The target is an ArsR/SmtB family transcription factor from Spirosoma sp. KNUC1025.

Target sequence: MYTTPSMTDSKIDQVAAAIEAIAHPSRLQILLALSETQSLPASALQHHLQLSVPVLSSHLTHLTDQRLLSLQQQDNEPYYSLANTSLQKVVALIQTTYL

Starting minibinder sequence: DRERERERLRRRLEEARERHRDERERRIRELAGLEEEAYLFAYLAILNPEVFYEFGLSPEGPETEDEREVLREFLKEELRRILRRIEEIRAERQ

The two are predicted to dock like this:
Amino acid sequence: MYTTPSMTDSKIDQVAAAIEAIAHPSRLQILLALSETQSLPASALQHHLQLSVPVLSSHLTHLTDQRLLSLQQQDNEPYYSLANTSLQKVVALIQTTYL
Amino acid sequence: DRERERERLRRRLEEARERHRDERERRIRELAGLEEEAYLFAYLAILNPEVFYEFGLSPEGPETEDEREVLREFLKEELRRILRRIEEIRAERQ
Repeated sequence: MYTTPSMTDSKIDQVAAAIEAIAHPSRLQILLALSETQSLPASALQHHLQLSVPVLSSHLTHLTDQRLLSLQQQDNEPYYSLANTSLQKVVALIQTTYL
Repeated sequence: DRERERERLRRRLEEARERHRDERERRIRELAGLEEEAYLFAYLAILNPEVFYEFGLSPEGPETEDEREVLREFLKEELRRILRRIEEIRAERQ
């Protein structure tokens, strides 16, 4: 029989992982680009941020694994967007407060 | 050496927390007024670009697993403090 972790501890683990994913200059720039443009393909993000394909792919995978991005197929190409409106508010707060 | 470097990063993060204490409290009180999304906003009240950028985070982010581990543990502790503080503020307002 498992002792169920408290909801607070499990939530804290999930949120801490999400914050760590956001606390990176390149990943923050990805989130900022997607807050300005509802969805973008990886090719547009690469051009905007001037990151190599492997580096960008690693960041996008990291953000998607933490459920910060959603992926939608458009025109036979995957497009990325911010996963929810709460994240849009977080990105806006970061932008107005610190950037 | 590794343990000494980890302790230096912890101390730098704690010093950054103290430098921004009043602004963090103001942000937490603002976030406590928000509805169910307060948890997502709470962790950003304590994390500013200075913490992410200046204390062991390179332009590419934490470079080692040790650095990422220290940051995660610090973030967990800060989140517990913020969530507890939000609950206290909400109780005061009721």

All structures and outcomes described here are computed predictions, and none has been measured experimentally.

## Candidate 1: G56A

G56A is expected to enhance affinity greatly. Gly56, in binder helix 3, makes no consistent contact, whereas the new methyl group rests against target Ala23. Binder Phe52 moves from Ala23 to target Tyr98, Leu57 reaches target Leu99, and Arg27 leaves target Thr97. Alanine probably fills a small gap while also steadying the helix. This candidate becomes the incumbent, the design on which the next substitutions are made and judged.

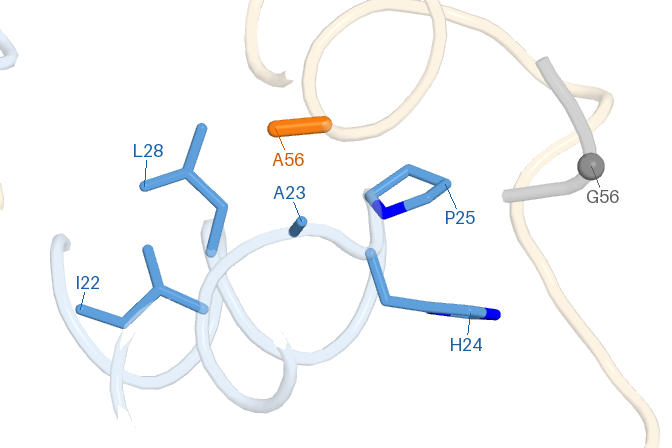
G56A near target Ala23, His24 and Leu28, with the old binder overlaid on the new pose (old residue gray, new side chain orange, target residues blue). In every panel, a dashed line is a polar contact in that particular model; the description keeps to bonds found in a majority of the models.

## Candidate 2: Y53F/K76N

With Y53F/K76N, predicted binding is much weaker, and no reliable pose emerges. In the incumbent, binder Tyr53 lies against target Tyr98, while Lys76 in helix 4 contacts target Ile12 and forms a salt bridge with Asp13. Short, neutral asparagine cannot supply that bridge, although removing the tyrosine hydroxyl may also contribute.

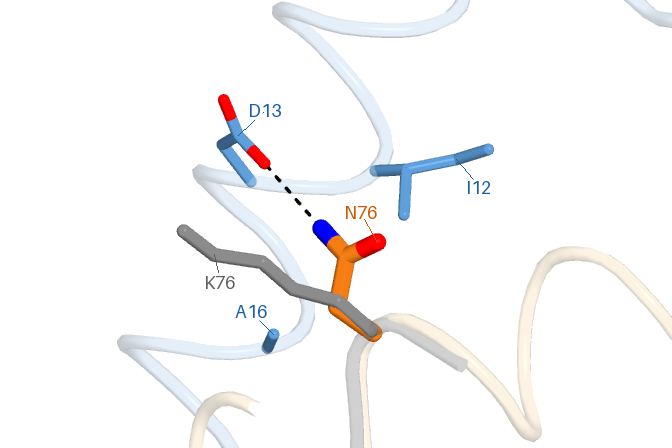
K76N beside target Ile12, Asp13 and Ala16.

## Candidate 3: F41L/A56Y

F41L/A56Y is computed to be unfavorable. Phe41 in binder helix 2 covers target Ser86 and Val90, contacts that leucine does not keep. Tyr56 still meets target Ala23, but the pose shifts: binder Phe52 gains Ala23 and Leu28, while Leu44 loses target Ile19 and Ile46 loses Thr97. Either the smaller residue at 41 or the bulkier one at 56 could be responsible.

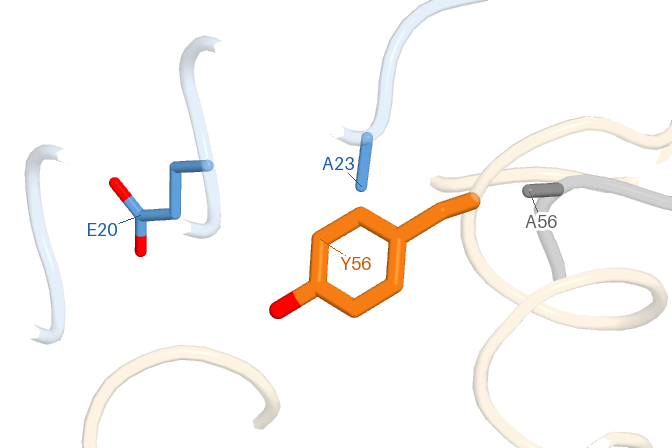
A56Y near target Glu20 and Ala23, with the old binder overlaid on the new pose.

## Candidate 4: Y39L/A45V/A56L/E87D

Y39L/A45V/A56L/E87D is predicted to destabilize the complex substantially. Binder position 39 has no persistent contact in either form. Val45 meets target Ile94 where alanine met Leu93, Leu56 extends beyond target Ala23 to Leu28, and shortening Glu87 to aspartate removes a hydrogen bond to target Thr4. Binder Leu44 also loses target Val90. Crowding at the two former alanines is plausible, but neither is isolated here.

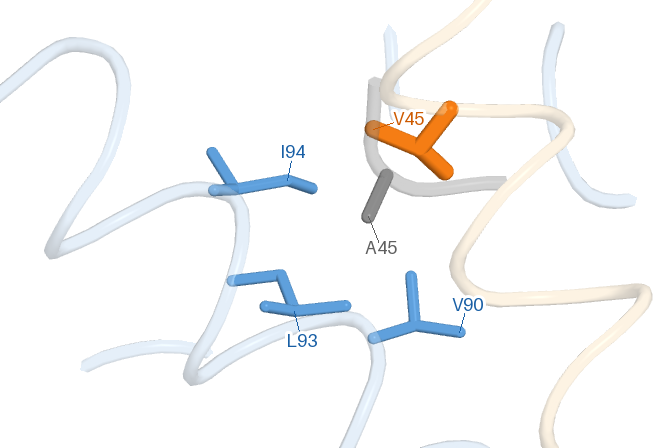
A45V beside target Val90, Leu93 and Ile94.

## Candidate 5: F55I/L79W

F55I/L79W is expected to reduce affinity sharply, and the binder can no longer be placed with confidence. The incumbent sets Phe55 against target Ala23 and Leu79 against target Ile12, Val15 and Ala16. Tryptophan may be too large for that patch, and β-branched isoleucine may be a poor replacement for a flat ring in helix 3.

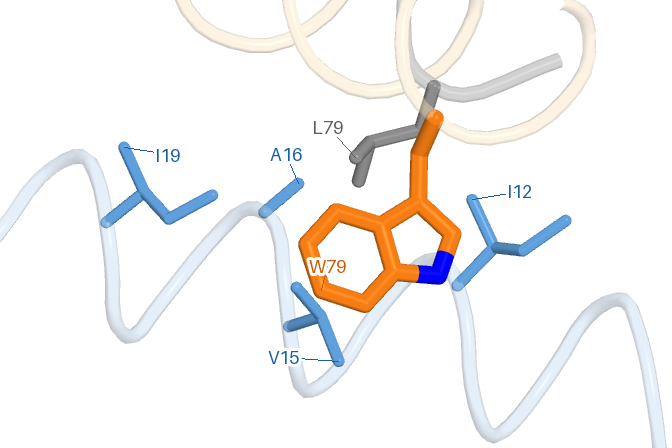
L79W with target Ile12, Val15, Ala16 and Ile19.

## Candidate 6: S58Y/R90F

S58Y/R90F is computed to be highly unfavorable and yields no dependable pose. Binder Ser58, in a loop, only grazes target Pro25, and Arg90 in helix 4 has no regular target partner. These sparse contacts do not explain the loss.

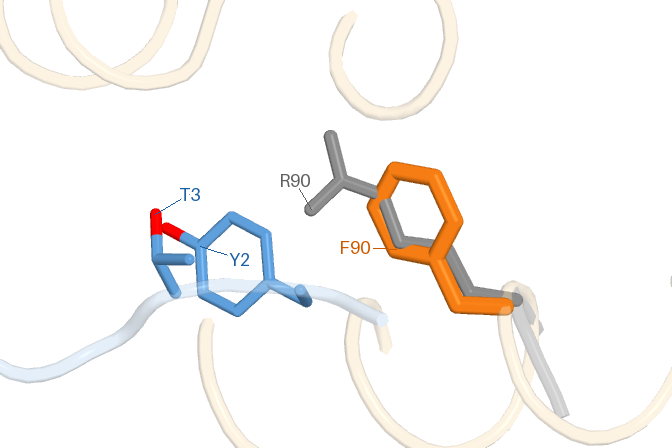
R90F near target Tyr2 and Thr3, with the variant overlaid on the earlier pose.

## Candidate 7: N48D

Predicted binding is far weaker with N48D alone, which leaves the pose uncertain. Asn48, in the loop between binder helices 2 and 3, sits against target Ile19. Aspartate is nearly the same size, so the likely problem is a negative charge losing its surrounding water next to a hydrophobic side chain.

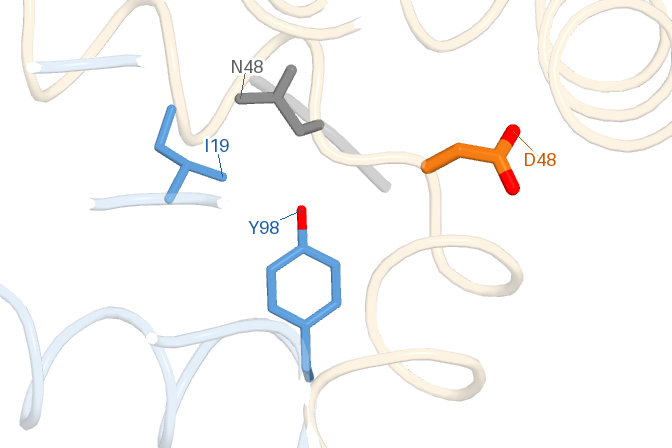
N48D near target Ile19 and Tyr98, with the variant overlaid on the earlier pose.

## Candidate 8: L34H/A42Y

L34H/A42Y is predicted to stabilize the complex. Binder loop position 34 makes no lasting contact as either residue. In helix 2, Tyr42 lightly touches target Leu93, which alanine did not reach, while binder Leu40, Phe41 and Leu44 lose target Lys11, Ser86 and Ile19, respectively. The ring may extend the hydrophobic interface, but the contacts explain the gain only weakly. Both substitutions pass into the new incumbent.

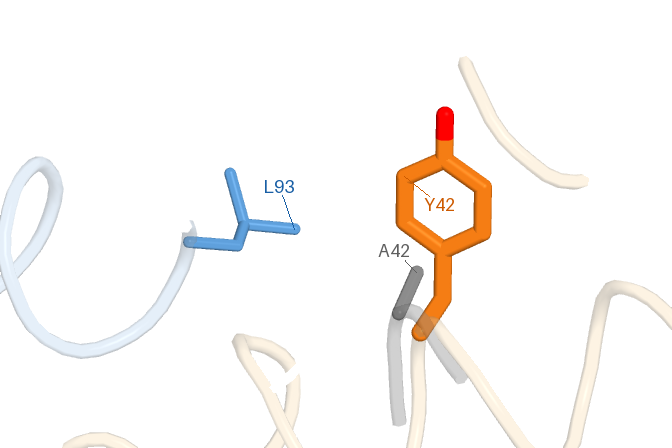
A42Y beside target Leu93.

## Candidate 9: A56L

A56L is expected to reduce affinity markedly. Leucine gives up alanine's contact with target Ala23 and reaches Leu28 instead. The backbone hydrogen bond to target Tyr98 passes from binder Ile46 to Ala45, Leu44 regains target Ile19, and Leu75 loses target Glu20. Together with the glycine and tyrosine results, this suggests that position 56 has room for a methyl group and little more.

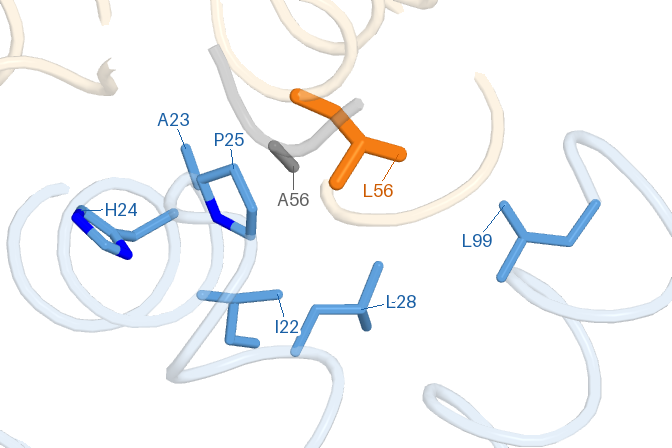
A56L among target Ala23, Pro25, Leu28 and Leu99.

## Candidate 10: L83F

L83F is computed to be unfavorable. Both side chains contact target Ile12 from binder helix 4, but with phenylalanine present, binder Lys76 no longer lies against target Asp13. The larger ring finds no new partner and may disturb how the helix is seated.

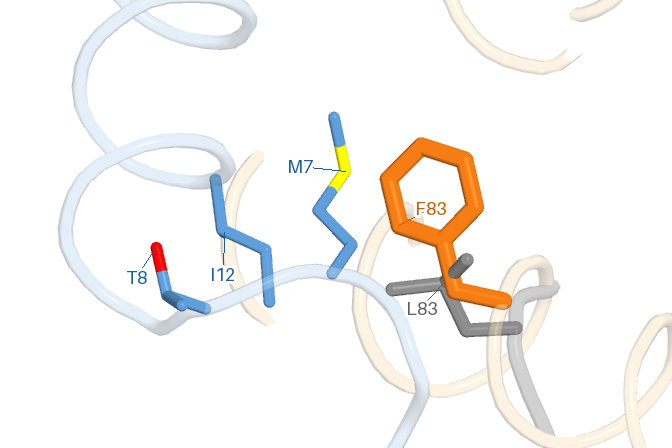
L83F near target Met7, Thr8 and Ile12.

## Candidate 11: Y53Q

Y53Q is predicted to destabilize the complex severely. Glutamine still reaches target Tyr98, but offers a flexible, polar side chain in place of a broad aromatic face, which probably makes for poorer packing. Farther away, binder Lys76 gains target Ala16 and Leu83 loses target Ile12.

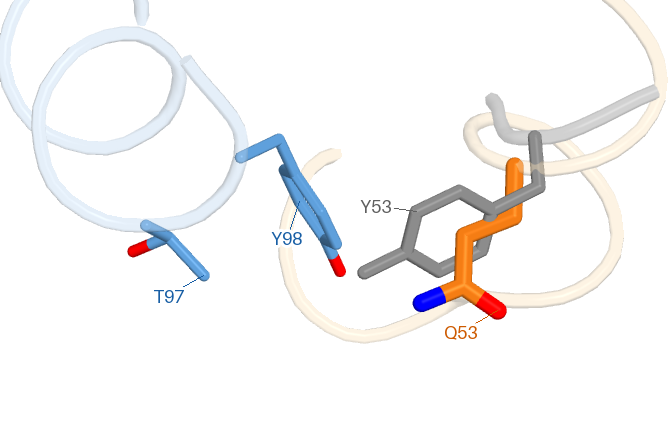
Y53Q beside target Thr97 and Tyr98.

## Candidate 12: L75F

With L75F, predicted binding is weaker. Phenylalanine keeps leucine's partners, target Ala16, Ile19 and Glu20. Binder Phe52 gains target Leu28, while Leu83 loses target Ile12. As at position 83, extra bulk may keep helix 4 from lying closely along the target.

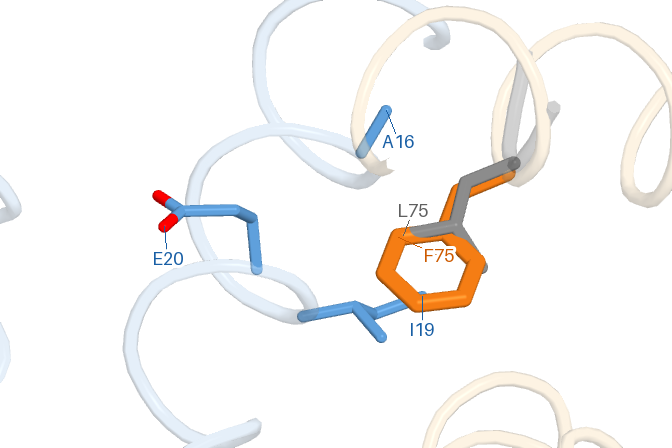
L75F against target Ala16, Ile19 and Glu20.

## Candidate 13: S58W/L71H

S58W/L71H is expected to reduce affinity considerably. Trp58 lacks serine's marginal contact with target Pro25, and His71 lacks leucine's contact with target Glu20. The binder changes pose, its Arg68 leaving Glu20 and its Glu63 losing a hydrogen bond to target His24. New contacts, including binder Leu57 with target Leu28, apparently do not compensate. Neither substitution can be singled out.

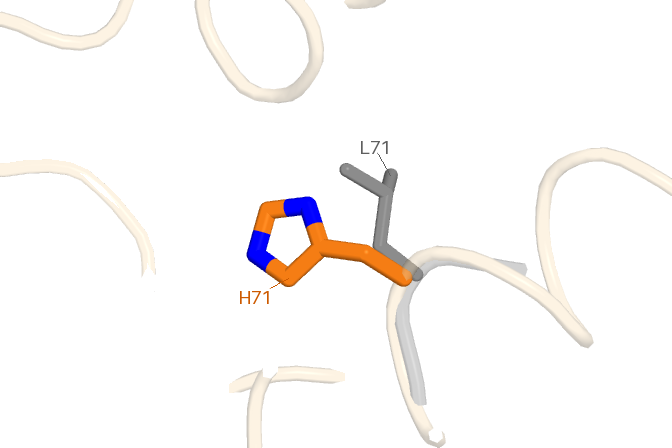
L71H with the old binder overlaid on the new pose and no target residue close enough to draw.

## Candidate 14: L40K/E50F

L40K/E50F leaves predicted binding essentially unchanged. Neither binder position, in helices 2 and 3 respectively, engages the target consistently before or after, which may explain the tolerance. Binder Leu83 loses target Ile12, and the incumbent is retained.

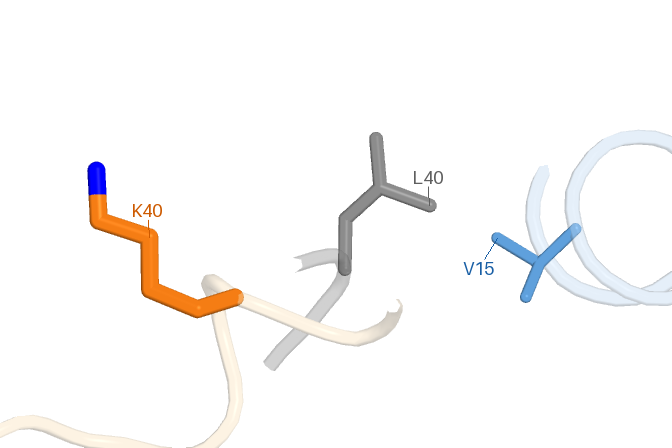
L40K near target Val15.

## Candidate 15: L40K/Y43F/L47A/Q94R

L40K/Y43F/L47A/Q94R is computed to be favorable. Binder Lys40 and the terminal Arg94, like their predecessors, have no steady partner. Phe43 in helix 2 settles against target Val15, which tyrosine did not, and Ala47 brushes target Tyr98 where leucine had no stable contact. A ring without a hydroxyl should suit the nonpolar valine, though its share of the gain is untested. All four substitutions are carried forward.

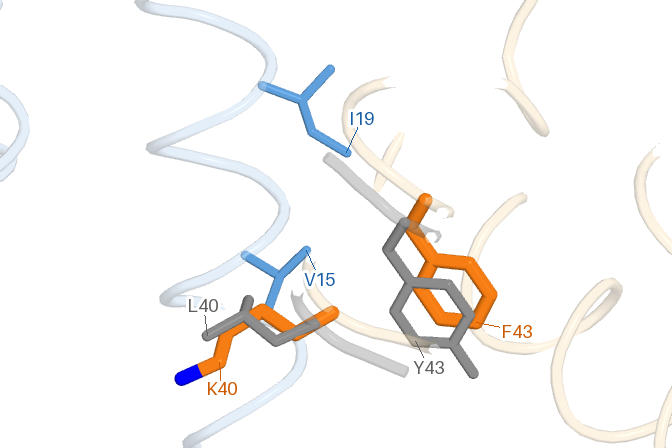
Y43F and L40K near target Val15 and Ile19.

## Candidate 16: F41L/L44P/F52L/E63L

Predicted binding is much weaker for F41L/L44P/F52L/E63L. Leu41 loses target Ser86 and Val90, and Pro44 gives up leucine's contacts with target Ala18, Ile19, Ile22 and Val90. Leu52 keeps target Ile94 and Tyr98 but not Leu28, and Leu63 cannot hydrogen-bond to target His24. Proline may also distort helix 2. A salt bridge gained between binder Arg68 and target Glu20 seems insufficient to offset these losses.

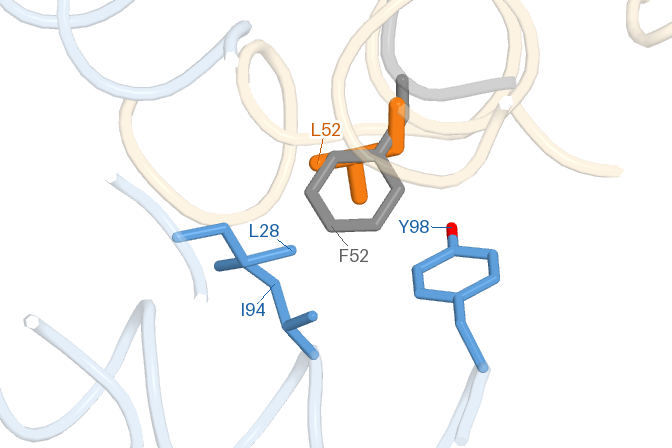
F52L with target Leu28, Ile94 and Tyr98.

## Candidate 17: F41L/F55L/L57I/L71K

F41L/F55L/L57I/L71K is predicted to destabilize the complex strongly. Leu55 preserves the contact with target Ala23, but Leu41 only skims target Val90, Ile57 loses target Leu99, and Lys71 scarcely reaches target Glu20 despite their opposite charges. In the altered pose, binder Glu63 trades its hydrogen bond to target His24 for a salt bridge with target Arg27 and approaches the like-charged Glu20. Loosened packing at several sites is a plausible cause.

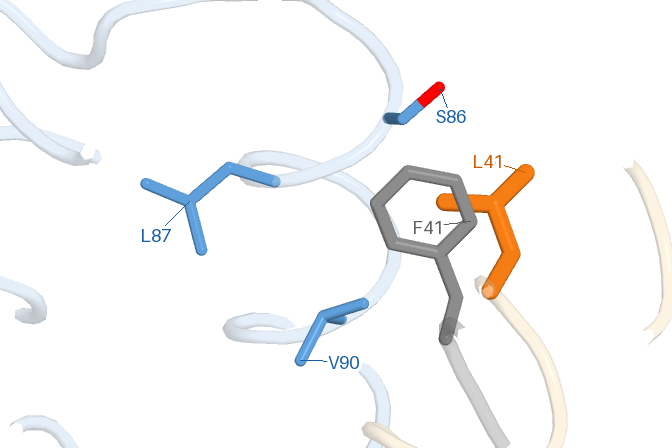
F41L beside target Ser86, Leu87 and Val90.

## Candidate 18: A38G/E60R

A38G/E60R is computed to be roughly neutral. Binder position 38 in helix 2 remains without a partner, and loop position 60 just touches target Pro25 with either charge. Binder Tyr39, Phe41 and Arg80 gain target Ser86, Lys11 and Ile12, respectively, without evident benefit. The incumbent stands.

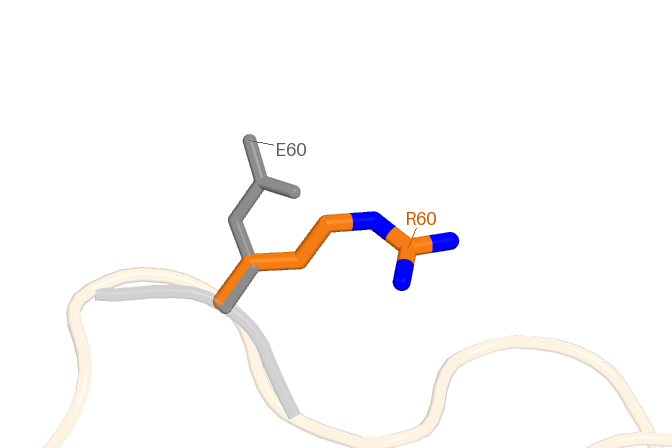
E60R, with no target residue close enough to draw.

## Candidate 19: I46V/F52L/F55Q/E92R

I46V/F52L/F55Q/E92R is expected to reduce affinity greatly. Binder Ile46 contacts target Leu93 and Thr97 and makes a backbone hydrogen bond to Tyr98, whereas valine retains only a faint touch on Leu93. Leu52 leaves target Leu28, Ile94 and Tyr98 for Ala23, and Gln55 only grazes Ala23 and Pro25. Position 92 makes no steady contact either way. The reduced hydrophobic coverage probably underlies the loss.

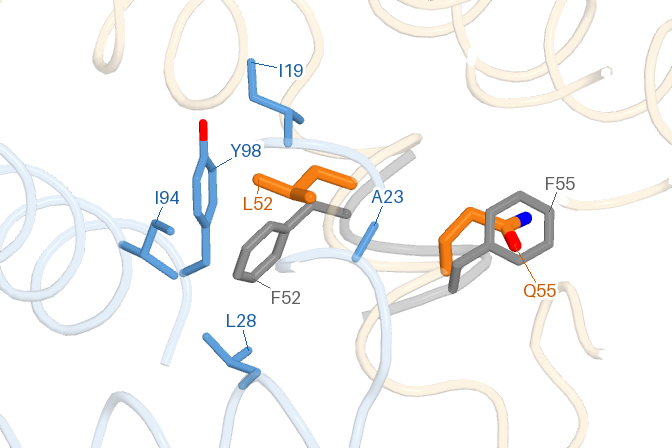
F52L and F55Q among target Ile19, Ala23, Leu28, Ile94 and Tyr98.

## Final design

Candidate 15 is the best overall and differs from the start by L34H/L40K/A42Y/Y43F/L47A/G56A/Q94R. Its predicted binding is far stronger than that of the starting design, and its interface is modelled with confidence.

Final sequence: DRERERERLRRRLEEARERHRDERERRIRELAGHEEEAYKFYFLAIANPEVFYEFALSPEGPETEDEREVLREFLKEELRRILRRIEEIRAERR

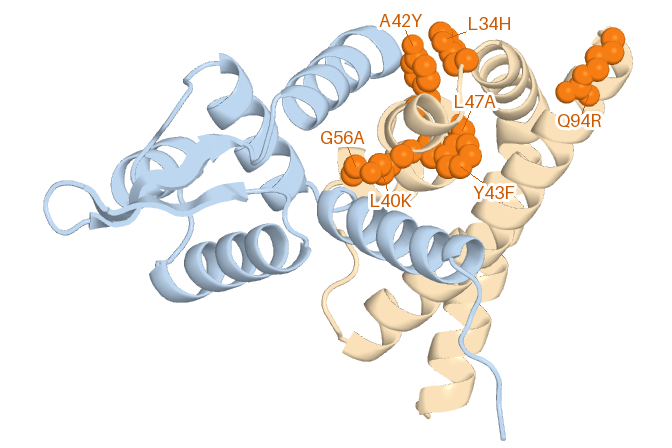
The final complex, with the target pale blue, the binder pale orange and the side chains that differ from the start as orange spheres.

## What the predictions favor

The predictions favor a closely fitted, mostly hydrophobic interface built from three binder helices. In helix 2, Phe41, Tyr42, Phe43, Leu44, Ala45 and Ile46 cover target Val15, Ile19, Ile22, Val90 and Leu93, with backbone hydrogen bonds from positions 45 and 46 to target Tyr98. In helix 3, Pro49, Phe52 and Tyr53 gather around Tyr98, Phe55 and Ala56 meet target Ala23, and Leu57 meets target Leu99. Single substitutions support alanine at 56 over glycine or leucine, and tyrosine at 53 over glutamine. Phenylalanine also appears preferable at 41, 52 and 55, although those positions change only in combination with others.

In helix 4, leucines at 71, 75, 79 and 83 follow the target from Glu20 to Ile12, and leucine is favored over phenylalanine at 75 and 83. Polar contacts accompany this packing: binder Arg72 and Lys76 form salt bridges with target Glu20 and Asp13, and Glu63 hydrogen-bonds to target His24.

The predictions argue against added bulk at positions that already fit, a negative charge at 48 beside target Ile19 and, less directly, proline at 44 or large aromatics at 58. Binder positions 38, 40, 50 and 60, which have little or no target contact, appear the most tolerant of change.